Biochemist: The binder covers a patch of helices, strand and loops on a Nannocystis nucleotidyltransferase family protein, or possibly one domain of it.

The target sequence is MAESDVRDFLTALSAAGVRHVVVGAHALAAHGLVRATGDIDVLIEPELSNARRLASAIREFADVSLEYFGVTPEELSKPGTGFFMGVEPDRIDVHTQIVGVDFDRAWAESILARIADVEVPVLGLSTLIAAKQESVRHREPGSAKELQDRADLAWLLVEKRRRQA

The starting binder, a 74-residue minibinder, is HISPAKLLFRVIKGMLFYIRKKFKRGQEVSDAEVDRVVDSEMDRFGFHDQELKAIVKKYVKTERDIIKKEVEAQ

Predicted structure:
Amino acid sequence: MAESDVRDFLTALSAAGVRHVVVGAHALAAHGLVRATGDIDVLIEPELSNARRLASAIREFADVSLEYFGVTPEELSKPGTGFFMGVEPDRIDVHTQIVGVDFDRAWAESILARIADVEVPVLGLSTLIAAKQESVRHREPGSAKELQDRADLAWLLVEKRRRQA
Amino acid sequence: HISPAKLLFRVIKGMLFYIRKKFKRGQEVSDAEVDRVVDSEMDRFGFHDQELKAIVKKYVKTERDIIKKEVEAQ
Repeated sequence: MAESDVRDFLTALSAAGVRHVVVGAHALAAHGLVRATGDIDVLIEPELSNARRLASAIREFADVSLEYFGVTPEELSKPGTGFFMGVEPDRIDVHTQIVGVDFDRAWAESILARIADVEVPVLGLSTLIAAKQESVRHREPGSAKELQDRADLAWLLVEKRRRQA
Repeated sequence: HISPAKLLFRVIKGMLFYIRKKFKRGQEVSDAEVDRVVDSEMDRFGFHDQELKAIVKKYVKTERDIIKKEVEAQ
């Protein structure tokens, strides 16, 4: 089941001491914008000791090495490359880079939320807005993904103003 | 940018991980399910060539049988 895999994955990350922040649809849901999704997206600190802790977590979670998924700790020590595990609707995506999001900012502004009954850091509202602004800028104009990003951004901006009132 | 070959490798490994999880749960993975998953996942990532799909299906079925034996040996 997607929820048990998400729970087991997030539990393994926390148990190994991986510095990580949940992004994407689950981050939106933590702020109240809920859409159907089975996928989980996680941004990790792109740093060698963190990548080695991630490798440990993957061995525990997946019963295979990190290299099974086509990446090395060295590659994950720098922003850019990522990997994924599984298939839709239960895919797990691990990122070292999100456009418009610096890990240090993501970490500093993160909020704690419960996802699959696990308490984890999730992108803060302002960081989500910044990420969506950059995503819209990089999408092909008029594409379905650009329109979804614009809708998400509009919702997030209304939510930000609501919290300030 | 990621090369098409590297992307296909990752797509295949994602499917094999999915298969491993099913065997860990005591579930079966039929030839028909492999065919369906390969078709769906390859199309999702832009790999539409039917000859390439056939090659991947054979590979995943071979790996599925190896994975089943690995999981059963535990």

Structural biologist: Its first helix lies across the target's F61, F69, F84 and M85, and its second meets V87 and E88. Every structure and outcome here is computed, not measured in an assay. Each round is compared with the parent sequence, the best design so far.

Biochemist: The binder's R10, in the first helix, rests on the target's F84 and hydrogen-bonds to the G82 backbone. Say whether R10M raises predicted binding.

Structural biologist: It does, greatly, and becomes the parent sequence. M10 loses that bond but packs against both F83 and F84, while the binder's K6 gains a bond to the target's G70 backbone. A flexible, nonpolar side chain probably suits these rings better than a charged one.

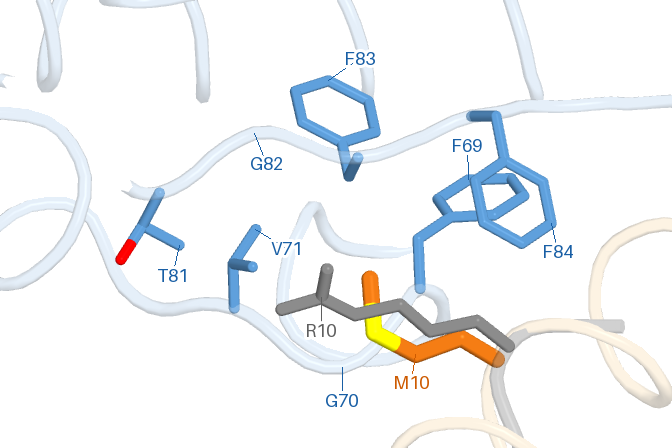
R10M near the target's F83 and F84, with the old side chain gray, the new one orange and target residues blue. Throughout, dashed lines are the polar contacts of just the one model drawn; only those that persist from model to model count as bonds in the text.

Biochemist: The binder's F17 sits against the target's M1, F61, A62, F69 and M85. Its Y18 touches V87, K24 pairs with D63, and E41 meets V87 and the E88 backbone. How is predicted binding affected by F17M+Y18F+K24Y+E41D?

Structural biologist: Very negatively. No reliable bound structure emerges. Removing the ring from that hydrophobic cluster may hurt, but the mutations can't be separated.

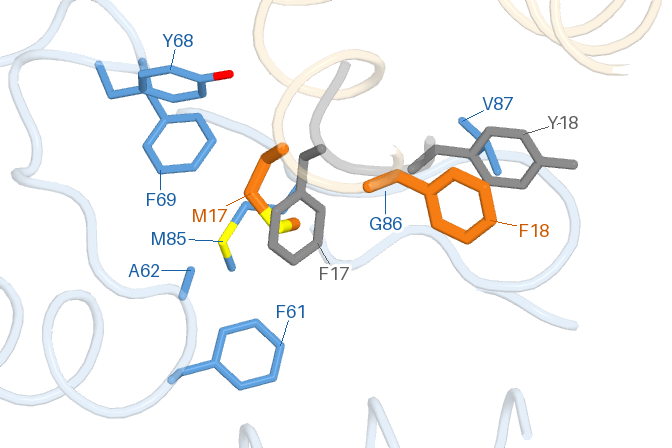
F17M and Y18F near the target's F61, F69, M85 and V87.

Biochemist: The binder's F9 lies on the target's G70, G14 bonds backbone to backbone with G86, K21 contacts D5 and F61, and V37 touches V87. Is F9N+G14L+K21L+V37L predicted to bind more tightly or more loosely?

Structural biologist: Far more loosely, and its placement is uncertain. Leucine might crowd the close backbone approach at position 14, though any of these mutations could contribute.

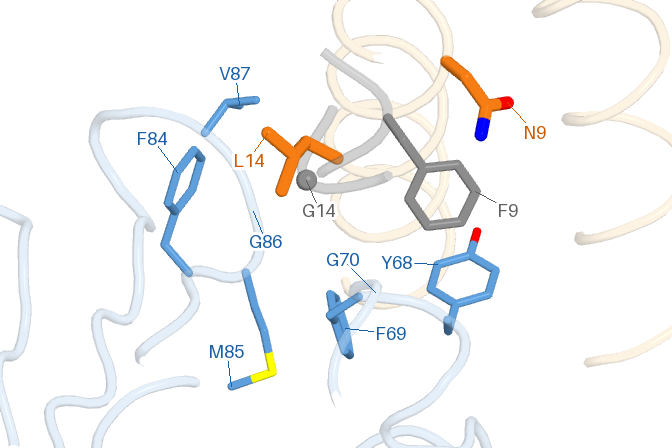
G14L and F9N near the target's G70, M85 and G86.

Biochemist: The binder's T62, in the third helix, has no consistent target contact. True or false: T62V boosts predicted affinity.

Structural biologist: False; it stays about level. Valine makes no lasting contact either, and the binder's V37 slips off the target's V87 at no evident cost. T62 stays.

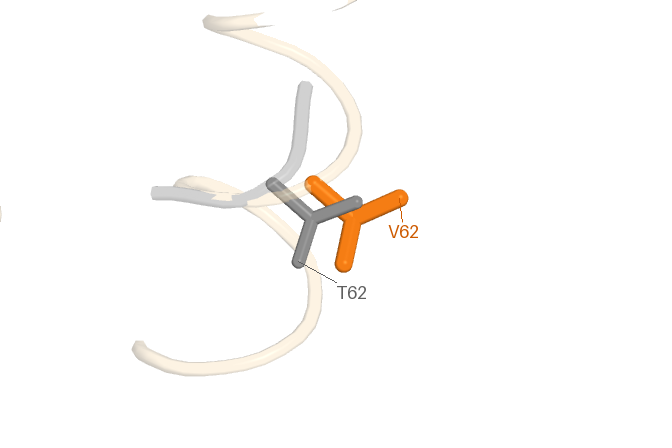
T62V, with no target residue close enough to draw.

Biochemist: Will G14A, at the binder's backbone bond to the target's G86, give stronger modelled engagement?

Structural biologist: Yes, and it joins the parent sequence. A14 keeps the bond and adds packing against the target's F84 and M85. Its methyl probably fills a small gap, and alanine also favors a helix more than glycine does.

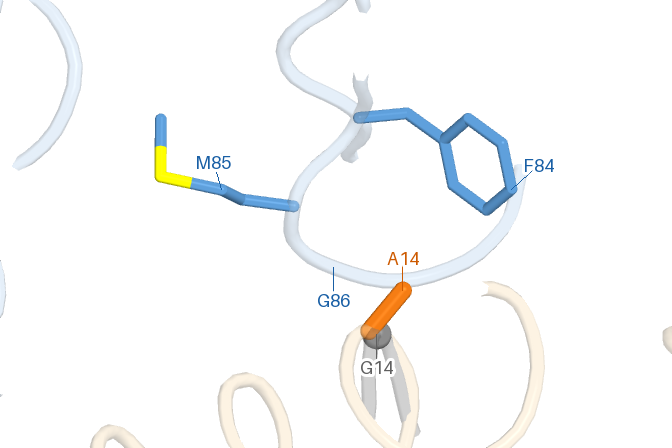
G14A beside the target's F84, M85 and G86.

Biochemist: The binder's K21 now lies against the target's F61 and bonds to its backbone. Say whether K21E raises predicted binding.

Structural biologist: It doesn't; it lowers it sharply. Glutamate loses those contacts and brings negative charge near the target's D5. Both the loss and the repulsion probably count.

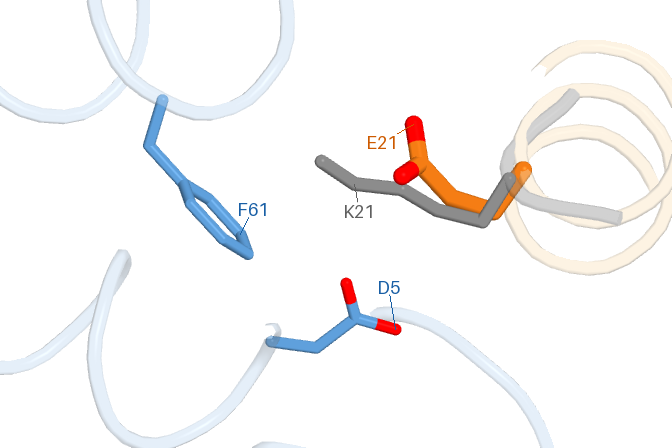
K21E near the target's D5 and F61.

Biochemist: The binder's M10 covers the target's F83 and F84, F17 sits in the cluster around F61, K24 pairs with D63, and R44 pairs with E88 close to R91. What does M10L+F17M+K24H+R44E do to computed binding?

Structural biologist: It weakens it greatly. L10 misses F83, M17 trades F61 and F69 for V64 and Y68, and H24 loses D63. E44 pairs with R91 but sits near the like-charged E88. Other contacts shift too, so lost aromatic packing is only one plausible cause.

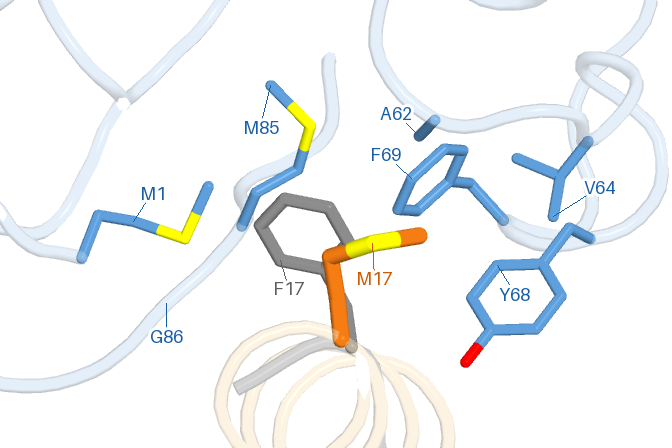
F17M near the target's A62, V64, Y68 and M85.

Biochemist: The binder's E41, in the second helix, touches the target's V87 and bonds to the E88 backbone. Is E41R tighter or looser in the prediction?

Structural biologist: Much looser, although arginine keeps V87 and forms a salt bridge with E88. The backbone bond goes, and I suspect a positive charge is unwelcome near the target's R91.

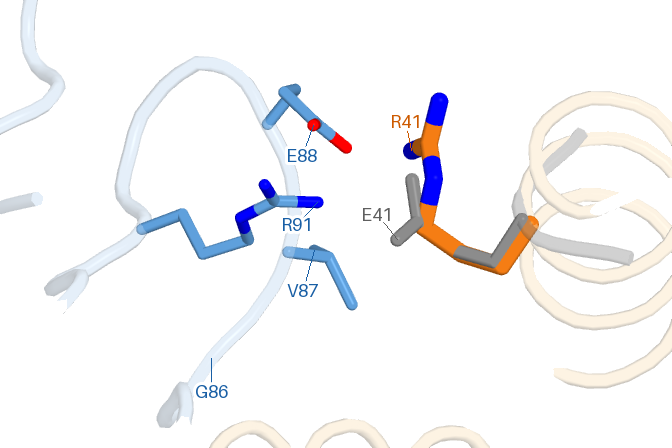
E41R near the target's V87, E88 and R91.

Biochemist: The binder's K6 holds the target's G70 and E75, A14 nestles against F84, M85 and G86, R20 grazes A62 and V64, and R25 pairs with D5. True or false: K6S+A14W+R20W+R25H improves predicted affinity.

Structural biologist: False; it falls steeply, leaving no dependable model of the complex. Tryptophan is probably too big for position 14, but nothing isolates it.

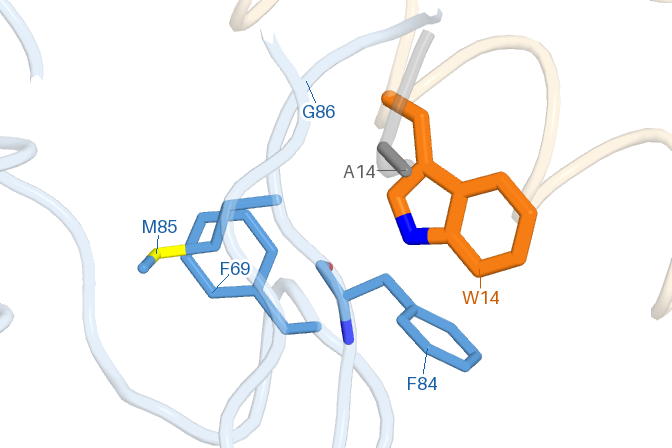
A14W near the target's F84, M85 and G86.

Biochemist: The binder's F9 rests on the target's G70. Is F9Y expected to engage more strongly?

Structural biologist: No, about as strongly, so F9 stays in the parent sequence. Tyrosine keeps G70 and bonds to the target's Y68 backbone, perhaps merely replacing a bond to water.

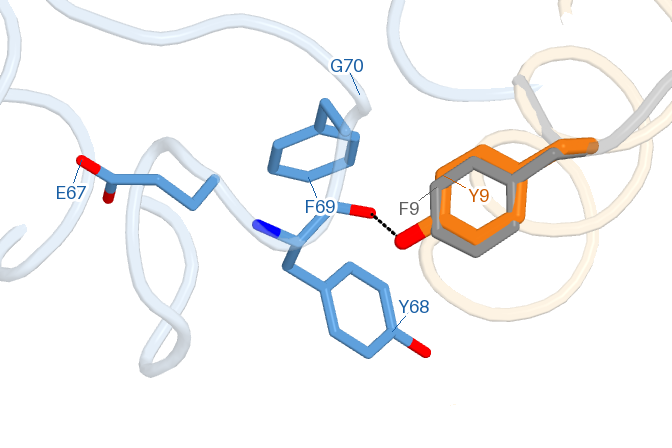
F9Y beside the target's Y68 and G70.

Biochemist: The binder's K13 leans on the target's Y68. Say whether K13Y raises modelled binding.

Structural biologist: It doesn't; binding is essentially flat, and K13 stays. Tyrosine leans on the same ring, apparently doing no more than lysine's hydrocarbon stem.

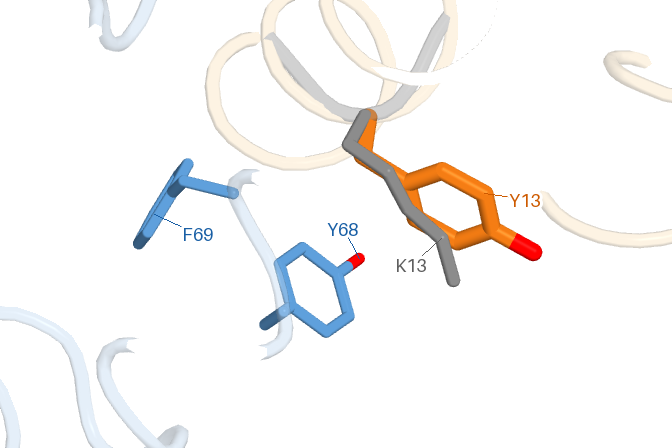
K13Y near the target's Y68 and F69.

Biochemist: How does K21V affect predicted binding, given the binder lysine's packing and backbone bond at the target's F61?

Structural biologist: Negatively. Valine loses F61 and only brushes D5. It adds no negative charge, so lysine's reach and hydrogen bond seem valuable in themselves.

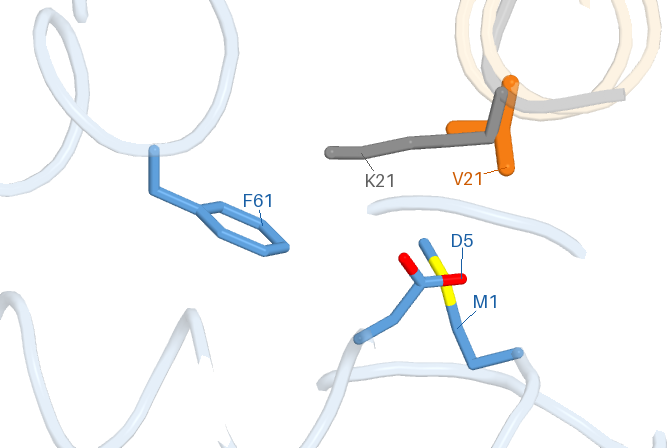
K21V near the target's M1, D5 and F61.

Biochemist: With E41W replacing the binder's glutamate at the target's V87 and E88 backbone, is computed binding tighter or looser?

Structural biologist: Far looser. Tryptophan touches F84, G86, V87 and R91, but the backbone bond disappears and the binder's R44 stops packing on E88. Arginine lost that bond too, suggesting it matters more than added bulk.

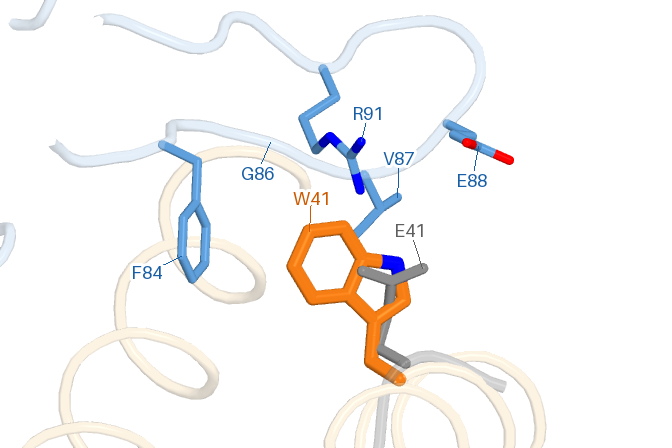
E41W among the target's F84, V87, E88 and R91.

Biochemist: The binder's V11 touches the target's F84. True or false: V11I increases predicted affinity.

Structural biologist: False; it hardly moves, and V11 stays. Isoleucine meets the same ring, so the extra carbon seems tolerated without adding much.

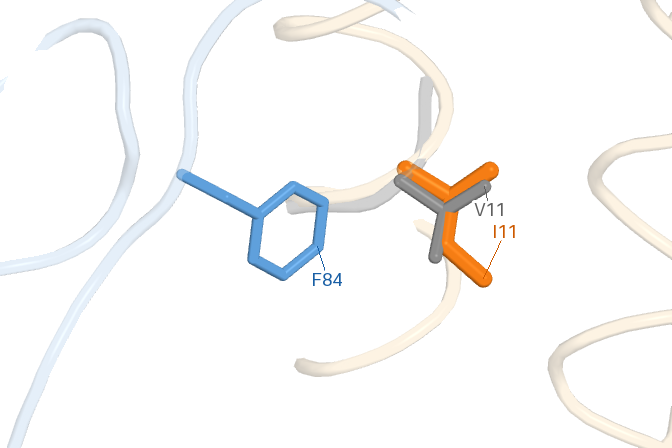
V11I beside the target's F84.

Biochemist: The binder's F9 lies on the target's G70, R25 pairs with D5, R44 pairs with E88 near R91, and D49, in a loop, has no stable contact. Will F9Y+R25H+R44I+D49S strengthen modelled engagement?

Structural biologist: Yes, and all four enter the parent sequence. Y9 bonds to the Y68 backbone, H25 packs against A2 and D5 and hydrogen-bonds to D5, I44 rests on E88, and S49 stays free of the target. The binder's E41 gains a salt bridge with R91. Removing positive charge near R91 may help, but no single mutation can take the credit, and F9Y alone was neutral.

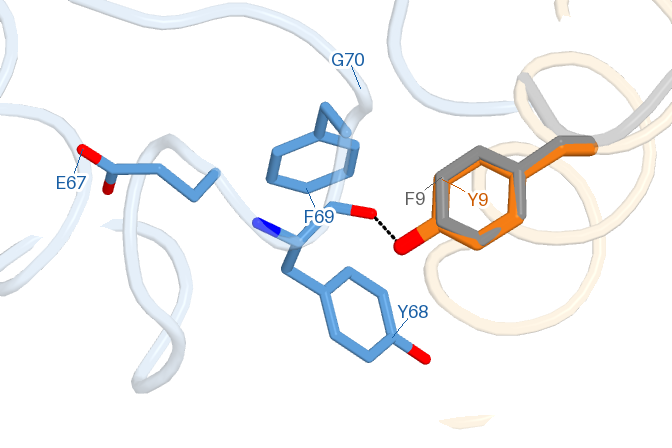
F9Y near the target's Y68, F69 and G70.

Biochemist: The binder's V11 still contacts the target's F84. Say whether V11Y raises predicted binding.

Structural biologist: It doesn't; it lowers it. Tyrosine touches F84, but the binder's F45 no longer does. The larger ring may displace its neighbor.

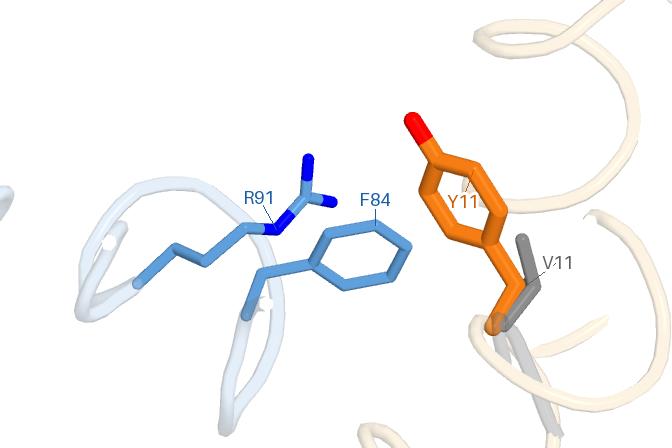
V11Y near the target's F84 and R91.

Biochemist: The binder's Y9 touches the target's G70 and bonds to the Y68 backbone. How is computed binding affected by Y9F?

Structural biologist: It isn't, really, so Y9 stays. Phenylalanine keeps G70 without the bond, again suggesting that the hydroxyl adds little.

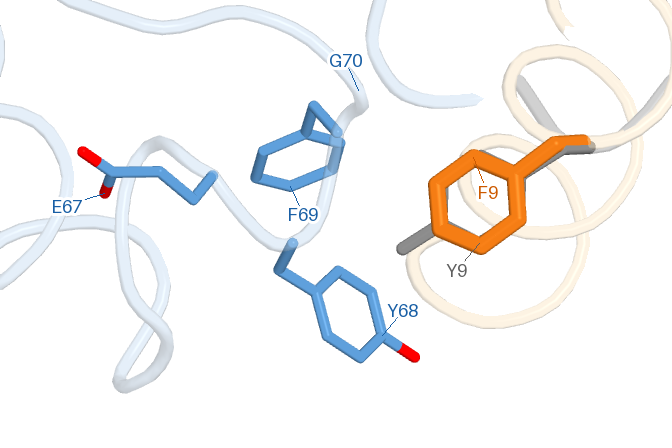
Y9F beside the target's Y68 and G70.

Biochemist: The binder's V11 touches the target's F84, K13 touches Y68, M15 touches V87, and H25 meets A2 and D5. Is V11L+K13R+M15L+H25F predicted to hold more tightly or more loosely?

Structural biologist: More loosely. L11, R13 and L15 keep their partners, and R13 adds a bond to the Y68 backbone, but F25 loses contact. The binder's Y9 loses its Y68 bond, and K21 leaves F61 to pair with D5. Those losses may explain the drop, though which mutation causes it is unclear.

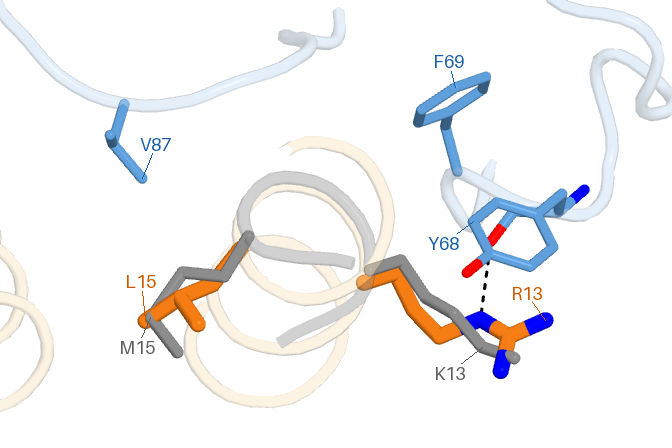
K13R and M15L near the target's Y68, F69 and V87.

Biochemist: Which design comes out best overall?

Structural biologist: The one carrying F9Y+R10M+G14A+R25H+R44I+D49S. It is predicted to bind far better than the start, with a confidently modelled interface.

Its sequence is HISPAKLLYMVIKAMLFYIRKKFKHGQEVSDAEVDRVVDSEMDIFGFHSQELKAIVKKYVKTERDIIKKEVEAQ

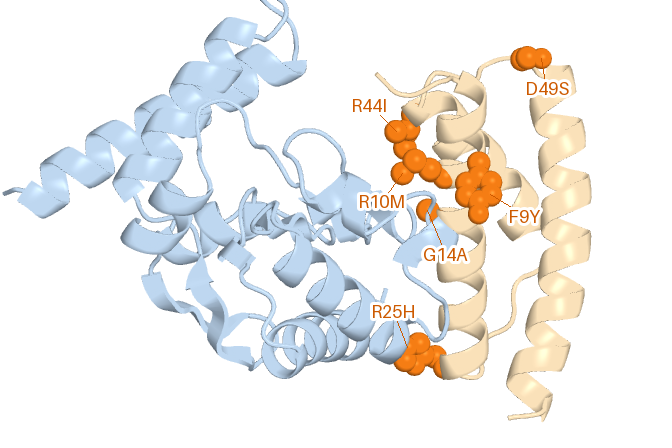
The final complex, with the target pale blue, the binder pale orange and side chains that differ from the start as orange spheres.

Biochemist: So what does this target want from a binder?

Structural biologist: The predictions favor a first helix that lays nonpolar side chains on the target's hydrophobic patch: methionine at 10 against F83 and F84, alanine at 14 beside G86, and valine or isoleucine at 11. F17 sits centrally against F61, F69 and M85, though it was never changed alone. Either phenylalanine or tyrosine serves at 9, and lysine or tyrosine at 13.

Around that core, they favor lysine at 21 reaching the target's F61, and glutamate at 41 meeting the E88 backbone and R91. Histidine at 25 and isoleucine at 44 are supported only as part of a group. They disfavor an acidic or short side chain at 21, arginine or tryptophan at 41, tyrosine at 11, and probably anything bulky at 14.